Recognizing this site on the bacterial protein Lmo1659 meant reading a surface built mostly of loops, where charged side chains, aromatic rings and exposed backbone lay close together. Each kind of group called for a different partner, and the binder, an antibody Fv, had to supply them from loops of its own.

The target sequence: MITYYFNNKADDKGRHEVHERTCRYLPENKTEIGVFSSCQDAIRQAKLQHFQKEFDGCFWCSRSCHKG

The starting Fv: VH: EVQLVESGGGLVQPGGSLRLSCAASGFTFSSYNMNWVRQAPGKGLEWVGEIYKKSSFYTTHYAESVKGRFTISRDDSKNSLYLQMNSLKTEDTAVYYCARTPFTVVGGKIKILKDHPWGQGTTVTVSS VL: DIVMTQTPLSLSVTPGQPASISCKSSQSLLHKKAKPLFNWVLQKPGQSPQRLIYEVSKRASGVPDRFSGSGSGTDFTLKISRVEAEDVGVYYCMQSPLTTTFGQGTKLEIK

Co-folded model of the target and the binder:
Amino acid sequence: MITYYFNNKADDKGRHEVHERTCRYLPENKTEIGVFSSCQDAIRQAKLQHFQKEFDGCFWCSRSCHKG
Amino acid sequence: EVQLVESGGGLVQPGGSLRLSCAASGFTFSSYNMNWVRQAPGKGLEWVGEIYKKSSFYTTHYAESVKGRFTISRDDSKNSLYLQMNSLKTEDTAVYYCARTPFTVVGGKIKILKDHPWGQGTTVTVSS
Amino acid sequence: DIVMTQTPLSLSVTPGQPASISCKSSQSLLHKKAKPLFNWVLQKPGQSPQRLIYEVSKRASGVPDRFSGSGSGTDFTLKISRVEAEDVGVYYCMQSPLTTTFGQGTKLEIK
């Protein structure tokens, strides 16, 4: 289990990138989601807490959740 | 002008310990990830490990060859990077360099740095 | 981990002649949202390493235009159009997307 964050700034497709706490590409301007065993669970919780936001997994640390 | 200066190298017996330091100047040290890289005599460059900046929680990563024996730390108030080496082996004999990671993340985007500063190195010799 | 394989491991070149060094990565270094984190580094005799090329093809400050880099995906090349005596040393490819990894090095000597 690891802490997940999302970038407060959306990308060019309006999605907020989700990162593990240990990600080399972790943004400075971020919001903590919580502790999860997968990026899928982290994104599910982030959508519940921030229903107007869209999310994408980081290509490097959350590849299975990465849409592009 | 960006400068990195390593110190603390020396001769040590197998099983011993040594602490290396790297003094940084000419840039905002706290804004960058930092690395240790080594070079054994007559061999190529080998990455040892990296420590992240404060906003990335000072996360550390290590090469498998040193994991559990070496610890990277930093003191942003002193612009200093450290390498604590324990349980030293003869294969740890090398020149040790500190180096700034050649990119940073700004606003969620990778900013590649034009300069990639390296120190001049400090020599560690592990022998009986 | 990404493995970087350089060829050749040594070169002996007549001054004024071209040289070419190849580096192959075990995984693609491409990412559509990020610039390639691929570099060439030179270590001249008795000196610390210094970067020659960043972002695959961009020359670092003070690097002569006789040095050029190219490549994509897994295959990268450094070319020196006219080798000079000051170019002697060991050339390393270096990648950084996950961790930092170096090639084995290519020693360039003058005939």

Every verdict on binding, like every structure, was computed rather than measured. Residues were numbered sequentially along each chain, not by an antibody scheme. Each mutant was built on the best design so far, the reference, and compared with it.

Heavy-chain N33H against the starting reference: the predicted advantage went to the mutant. In CDR-H1, asparagine had only grazed target R24, whereas histidine hydrogen-bonded to its backbone. The polar ring probably bridged a gap that the shorter amide could not, and the mutation was kept.

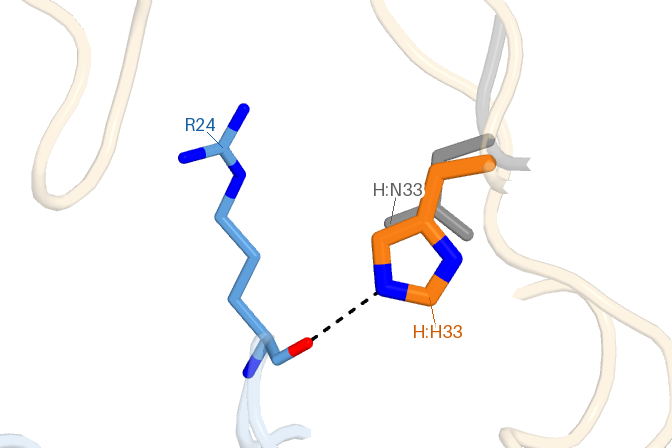
Heavy-chain N33H beside target R24, with the old side chain gray, the new one orange and the target blue. Each close-up shows one of several predicted models, with close polar atoms joined by dashes; the text follows the consensus of the predictions, so the two can differ.

Carrying heavy-chain V105E/light-chain S96A, the binder improved in predicted binding. The CDR-H3 valine had rested on target Y25; glutamate lay against target P27 and hydrogen-bonded to the backbone of E28, despite that residue's like charge. In CDR-L3, alanine extended the backbone bonding from target R24 to include Y25, and elsewhere heavy-chain G108 gained a backbone bond to target N7. Neither mutation could be credited alone, and both were carried forward.

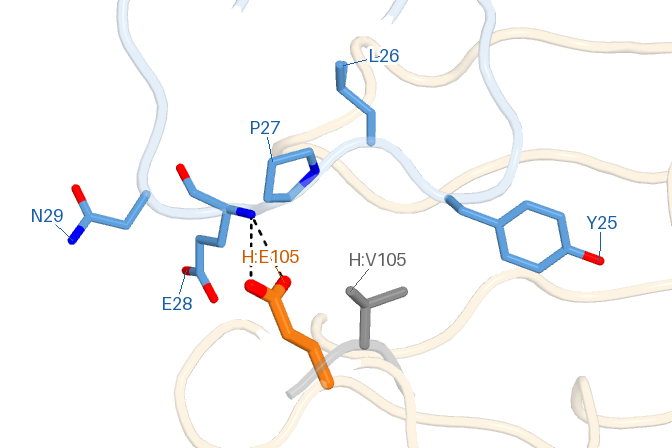
Heavy-chain V105E beside the target stretch from Y25 to N29.

In the heavy-chain E105V/light-chain H31G mutant, modelled recognition was poorer than in the reference. Valine touched target Y25 and P27 but could not bond to E28, and the link from heavy-chain G108 to target N7 disappeared. In CDR-L1, glycine gave up most of histidine's contact with target F59. Either loss could have mattered, and the reference stood.

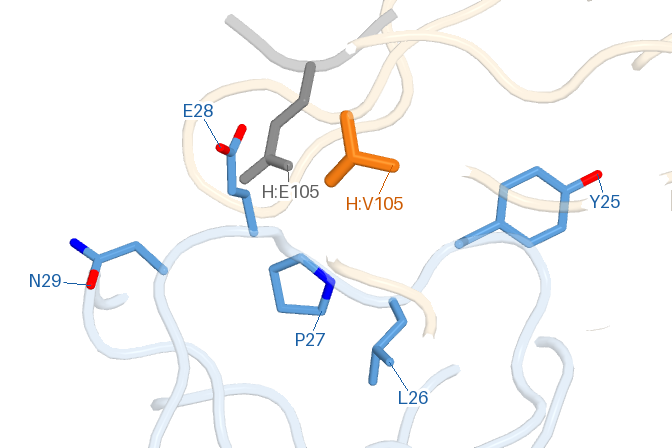
Heavy-chain E105V beside the target stretch from Y25 to N29.

Versus the reference, heavy-chain H33W was predicted to bind far worse. Tryptophan leaned on target R24 without histidine's backbone hydrogen bond. New bonds formed elsewhere, but heavy-chain F103 left target Y25 and light-chain A34 left target F59, suggesting that the bulky ring disturbed the wider fit.

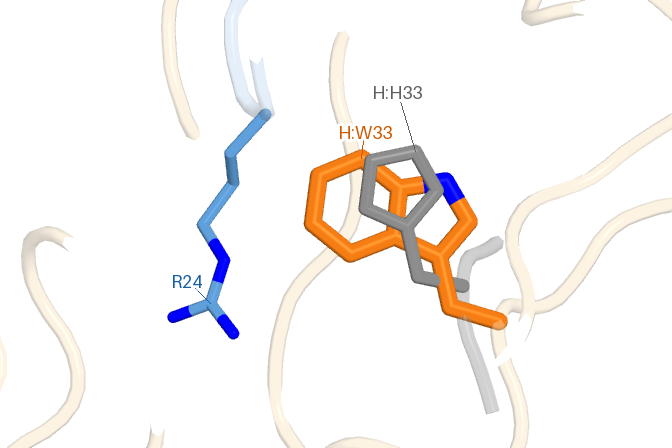
Heavy-chain H33W beside target R24.

Computed binding after light-chain L29V was about the same. Both side chains at this CDR-L1 position only skimmed target W60, which probably explained the tolerance, although light-chain A34 lost contact with target F59. Leucine stayed.

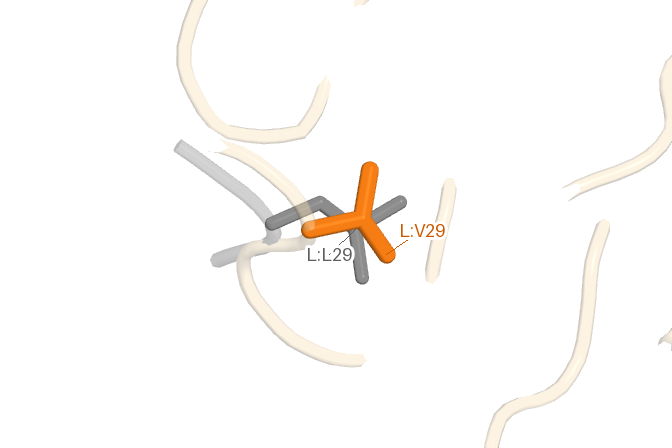
Light-chain L29V, with no target residue near enough to be drawn.

Next came light-chain K35L/P97G/T100D, which helped predicted binding. In CDR-L3, threonine had scarcely reached target R24, whereas aspartate formed a salt bridge with it. Glycine surrendered proline's contact with target W60 but made backbone bonds to R24 as well as Y25. In CDR-L1, lysine's marginal touch on target W60 gave way to no lasting contact.

Elsewhere, heavy-chain Y52 settled against target C23, and light-chain K33 paired with target E17 and lay against F59. The added charge pairing was a plausible source of the gain, though this mutant alone could not apportion it. All three mutations entered the reference.

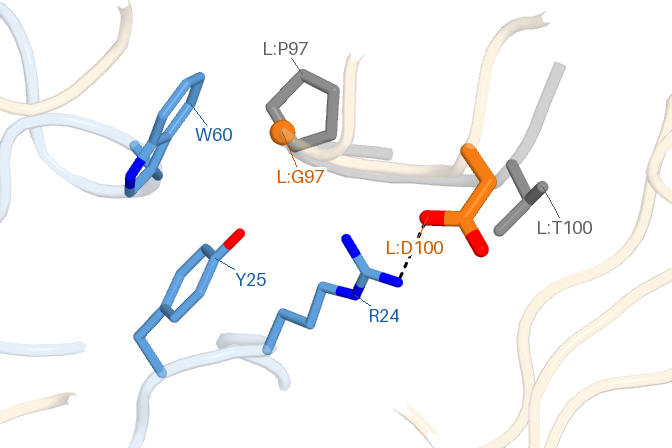
Light-chain P97G/T100D with target R24, Y25 and W60.

Heavy-chain N35Q/F57D with light-chain G97T against the reference: a large predicted advantage went to the reference. The mutant could not be placed reliably on the target, so its contacts were unknown. The CDR-H1 asparagine had been peripheral to target R24 and the glycine had bonded through backbone, while the CDR-H2 phenylalanine had nestled among target Y5, R21, L26 and K30. Trading that ring for a small charged group was one plausible cost.

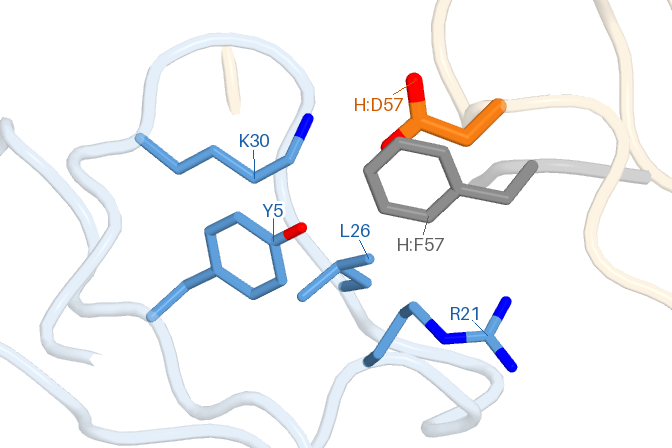
Heavy-chain F57D with target Y5, R21, L26 and K30.

Carrying light-chain D100Q, the binder was impaired in predicted binding. Neutral glutamine found no stable partner where aspartate had paired with target R24. Heavy-chain Y52 also left target C23, although light-chain L37 met target Y25. This isolated change argued that the carboxylate itself contributed.

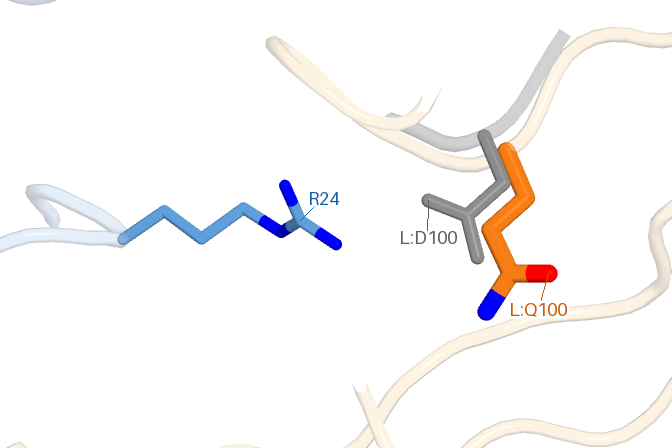
Light-chain D100Q beside target R24.

In the heavy-chain E50Q/T59L mutant, modelled recognition was far poorer than in the reference. Both positions lay in CDR-H2. Glutamine reduced the salt bridge with target R24 to a hydrogen bond, while leucine rested on target T22 as threonine had. Heavy-chain Y52 gained a bond to the backbone of target T22, but the lost charge pair seemed the clearest liability.

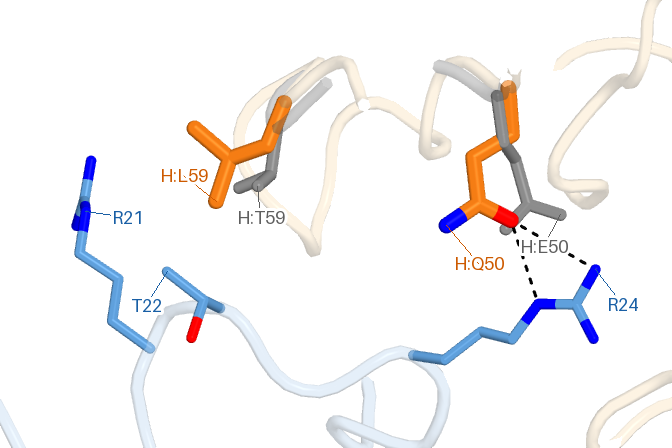
Heavy-chain E50Q/T59L with target R21, T22 and R24.

Versus the reference, heavy-chain E50Q alone was predicted to bind worse. Again a hydrogen bond replaced the salt bridge, suggesting that target R24 preferred a charge to an amide of similar shape. The milder setback implied that heavy-chain T59L had added to the damage in the double mutant, for reasons the contacts did not reveal.

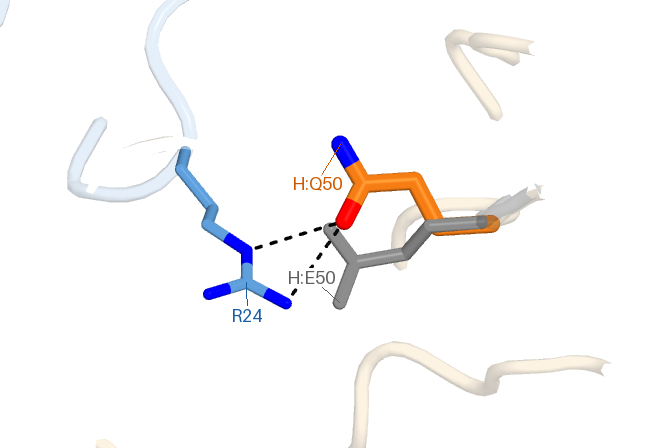
Heavy-chain E50Q beside target R24.

Computed binding after heavy-chain I110V was essentially unchanged. This CDR-H3 residue still lay against target Y25, so the missing carbon appeared dispensable. The reference kept isoleucine.

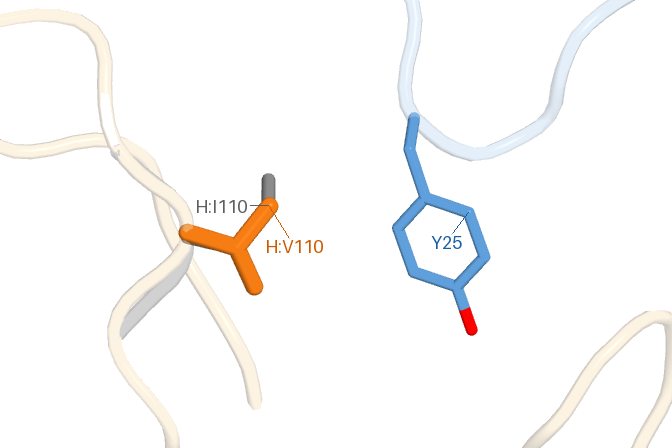
Heavy-chain I110V beside target Y25.

Next came heavy-chain S55K/F103W, which hurt predicted binding badly. The CDR-H2 lysine preserved serine's contacts with target E28 and K30 and added a salt bridge to E28. The CDR-H3 tryptophan covered target R24 and Y25 as phenylalanine had. Heavy-chain K109 lost its salt bridge to target D12, but the contacts did not fully explain so large a decline.

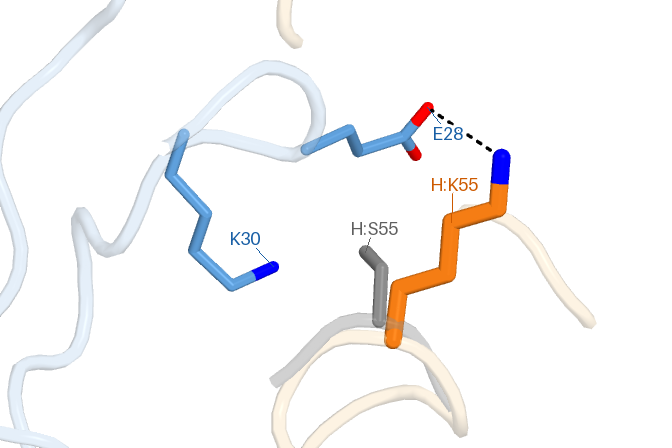
Heavy-chain S55K with target E28 and K30.

Heavy-chain S56H/light-chain K33H against the reference: the predicted advantage lay heavily with the reference. In CDR-H2, histidine pressed on target L26 and bonded to its backbone, where serine had hardly touched. The light-chain histidine kept contact with target F59 but lost lysine's salt bridge to E17. A shorter, mostly neutral side chain was probably a poor partner for that acid, though the mutations were not separated.

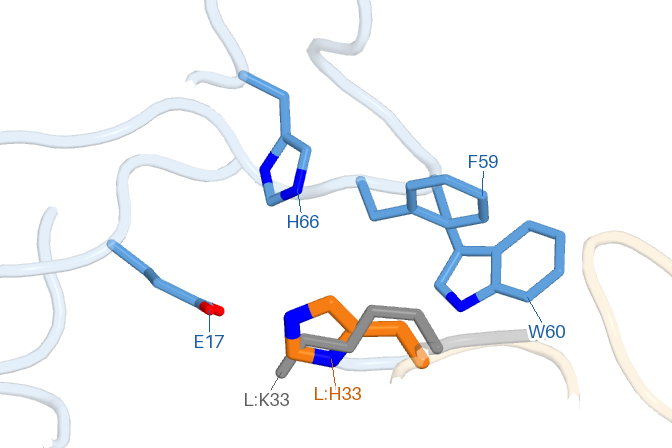
Light-chain K33H with target E17, F59, W60 and H66.

Carrying heavy-chain Y52R with light-chain G97V/L98D, the binder lost ground in predicted binding. The CDR-H2 arginine stayed against target R24 and replaced tyrosine's packing on C23 with bonds to the backbone of T22 and C23. In CDR-L3, valine met target W60 but lacked glycine's backbone bonds, and aspartate abandoned leucine's contact with that ring. Light-chain H31 also released target H66, and together the losses apparently outweighed the gains.

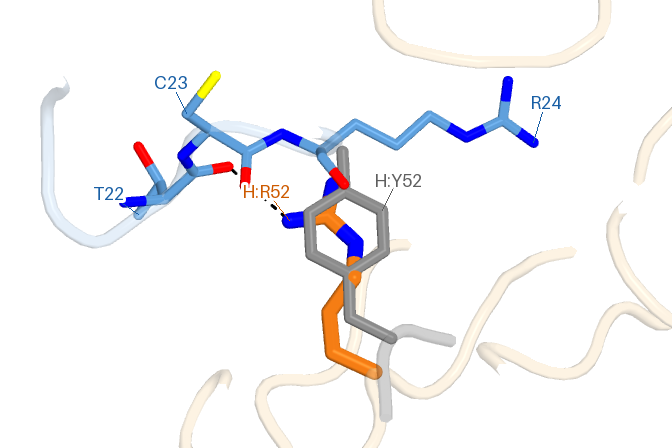
Heavy-chain Y52R with target T22, C23 and R24.

In the mutant combining heavy-chain E105M with light-chain A96E/G97M, modelled recognition was far poorer. The heavy-chain methionine lost glutamate's hold on target P27 and E28. The light-chain methionine touched target W60 and kept the backbone bond to Y25, while the bond to target R24 passed to the neighboring glutamate. Light-chain K33 swung from target E17 and F59 to D11 and G68, so the cost may have been spread over both chains.

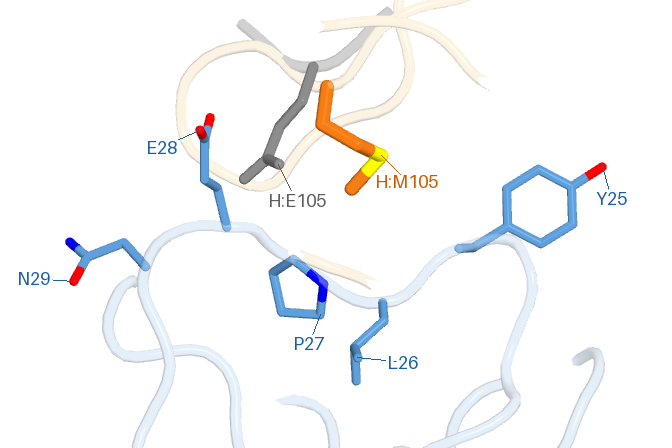
Heavy-chain E105M beside the target stretch from Y25 to N29.

Versus the reference, heavy-chain S56I with light-chain H31L/G97Q was predicted to bind far worse. Isoleucine made firmer contact with target L26 than serine had, but leucine lost histidine's packing on target F59 and H66 and its hydrogen bond to H66. Glutamine traded the backbone bond to target R24 for contact with W60, and light-chain K33 again left target E17 and F59. The loosening of CDR-L1 was a likely contributor.

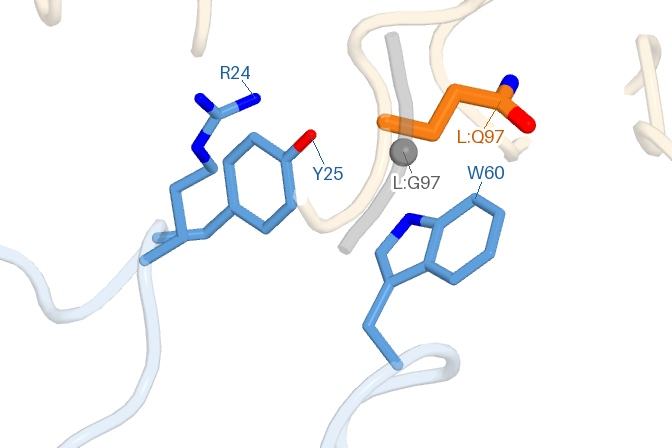
Light-chain G97Q with target R24, Y25 and W60.

The best design overall carried heavy-chain N33H/V105E and light-chain K35L/S96A/P97G/T100D. Its interface was modelled with confidence, and it was predicted to bind far better than the starting Fv.

Its sequence: VH: EVQLVESGGGLVQPGGSLRLSCAASGFTFSSYHMNWVRQAPGKGLEWVGEIYKKSSFYTTHYAESVKGRFTISRDDSKNSLYLQMNSLKTEDTAVYYCARTPFTEVGGKIKILKDHPWGQGTTVTVSS VL: DIVMTQTPLSLSVTPGQPASISCKSSQSLLHKKALPLFNWVLQKPGQSPQRLIYEVSKRASGVPDRFSGSGSGTDFTLKISRVEAEDVGVYYCMQAGLTDTFGQGTKLEIK

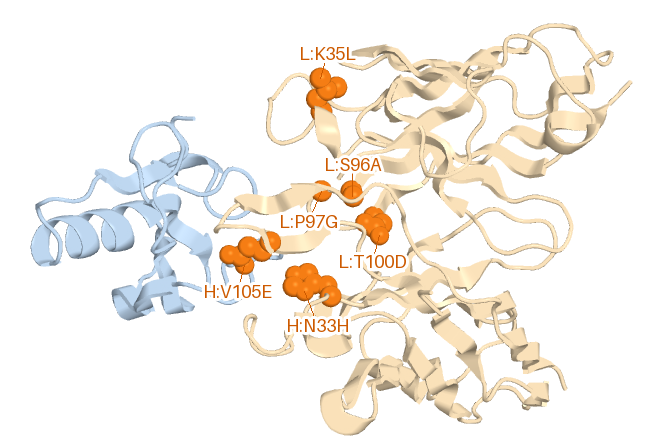
The final complex, with the target pale blue, the binder pale orange and side chains that differ from the start as orange spheres.

The predictions favored a binder organized around target R24, with carboxylates at heavy-chain 50 and light-chain 100 to meet its charge and histidine at heavy-chain 33 to bond to its backbone. Single mutations supported each choice, and warned against amides in place of the acids or tryptophan in place of the histidine.

Less directly, combined mutations favored an aromatic ring at heavy-chain 57, glutamate at heavy-chain 105 for the backbone of target E28, and glycine at light-chain 97, where every mutant with a larger residue fared worse. They also supported keeping light-chain H31 on target F59 and H66, light-chain K33 on target E17, and light-chain L98 on target W60. Trimming light-chain 29 or heavy-chain 110 to valine was tolerated, whereas extra bulk at heavy-chain 55, 56, 59 or 103 appeared only in mutants predicted to bind far worse. New contacts were best avoided when they came at the price of the established charge pairs.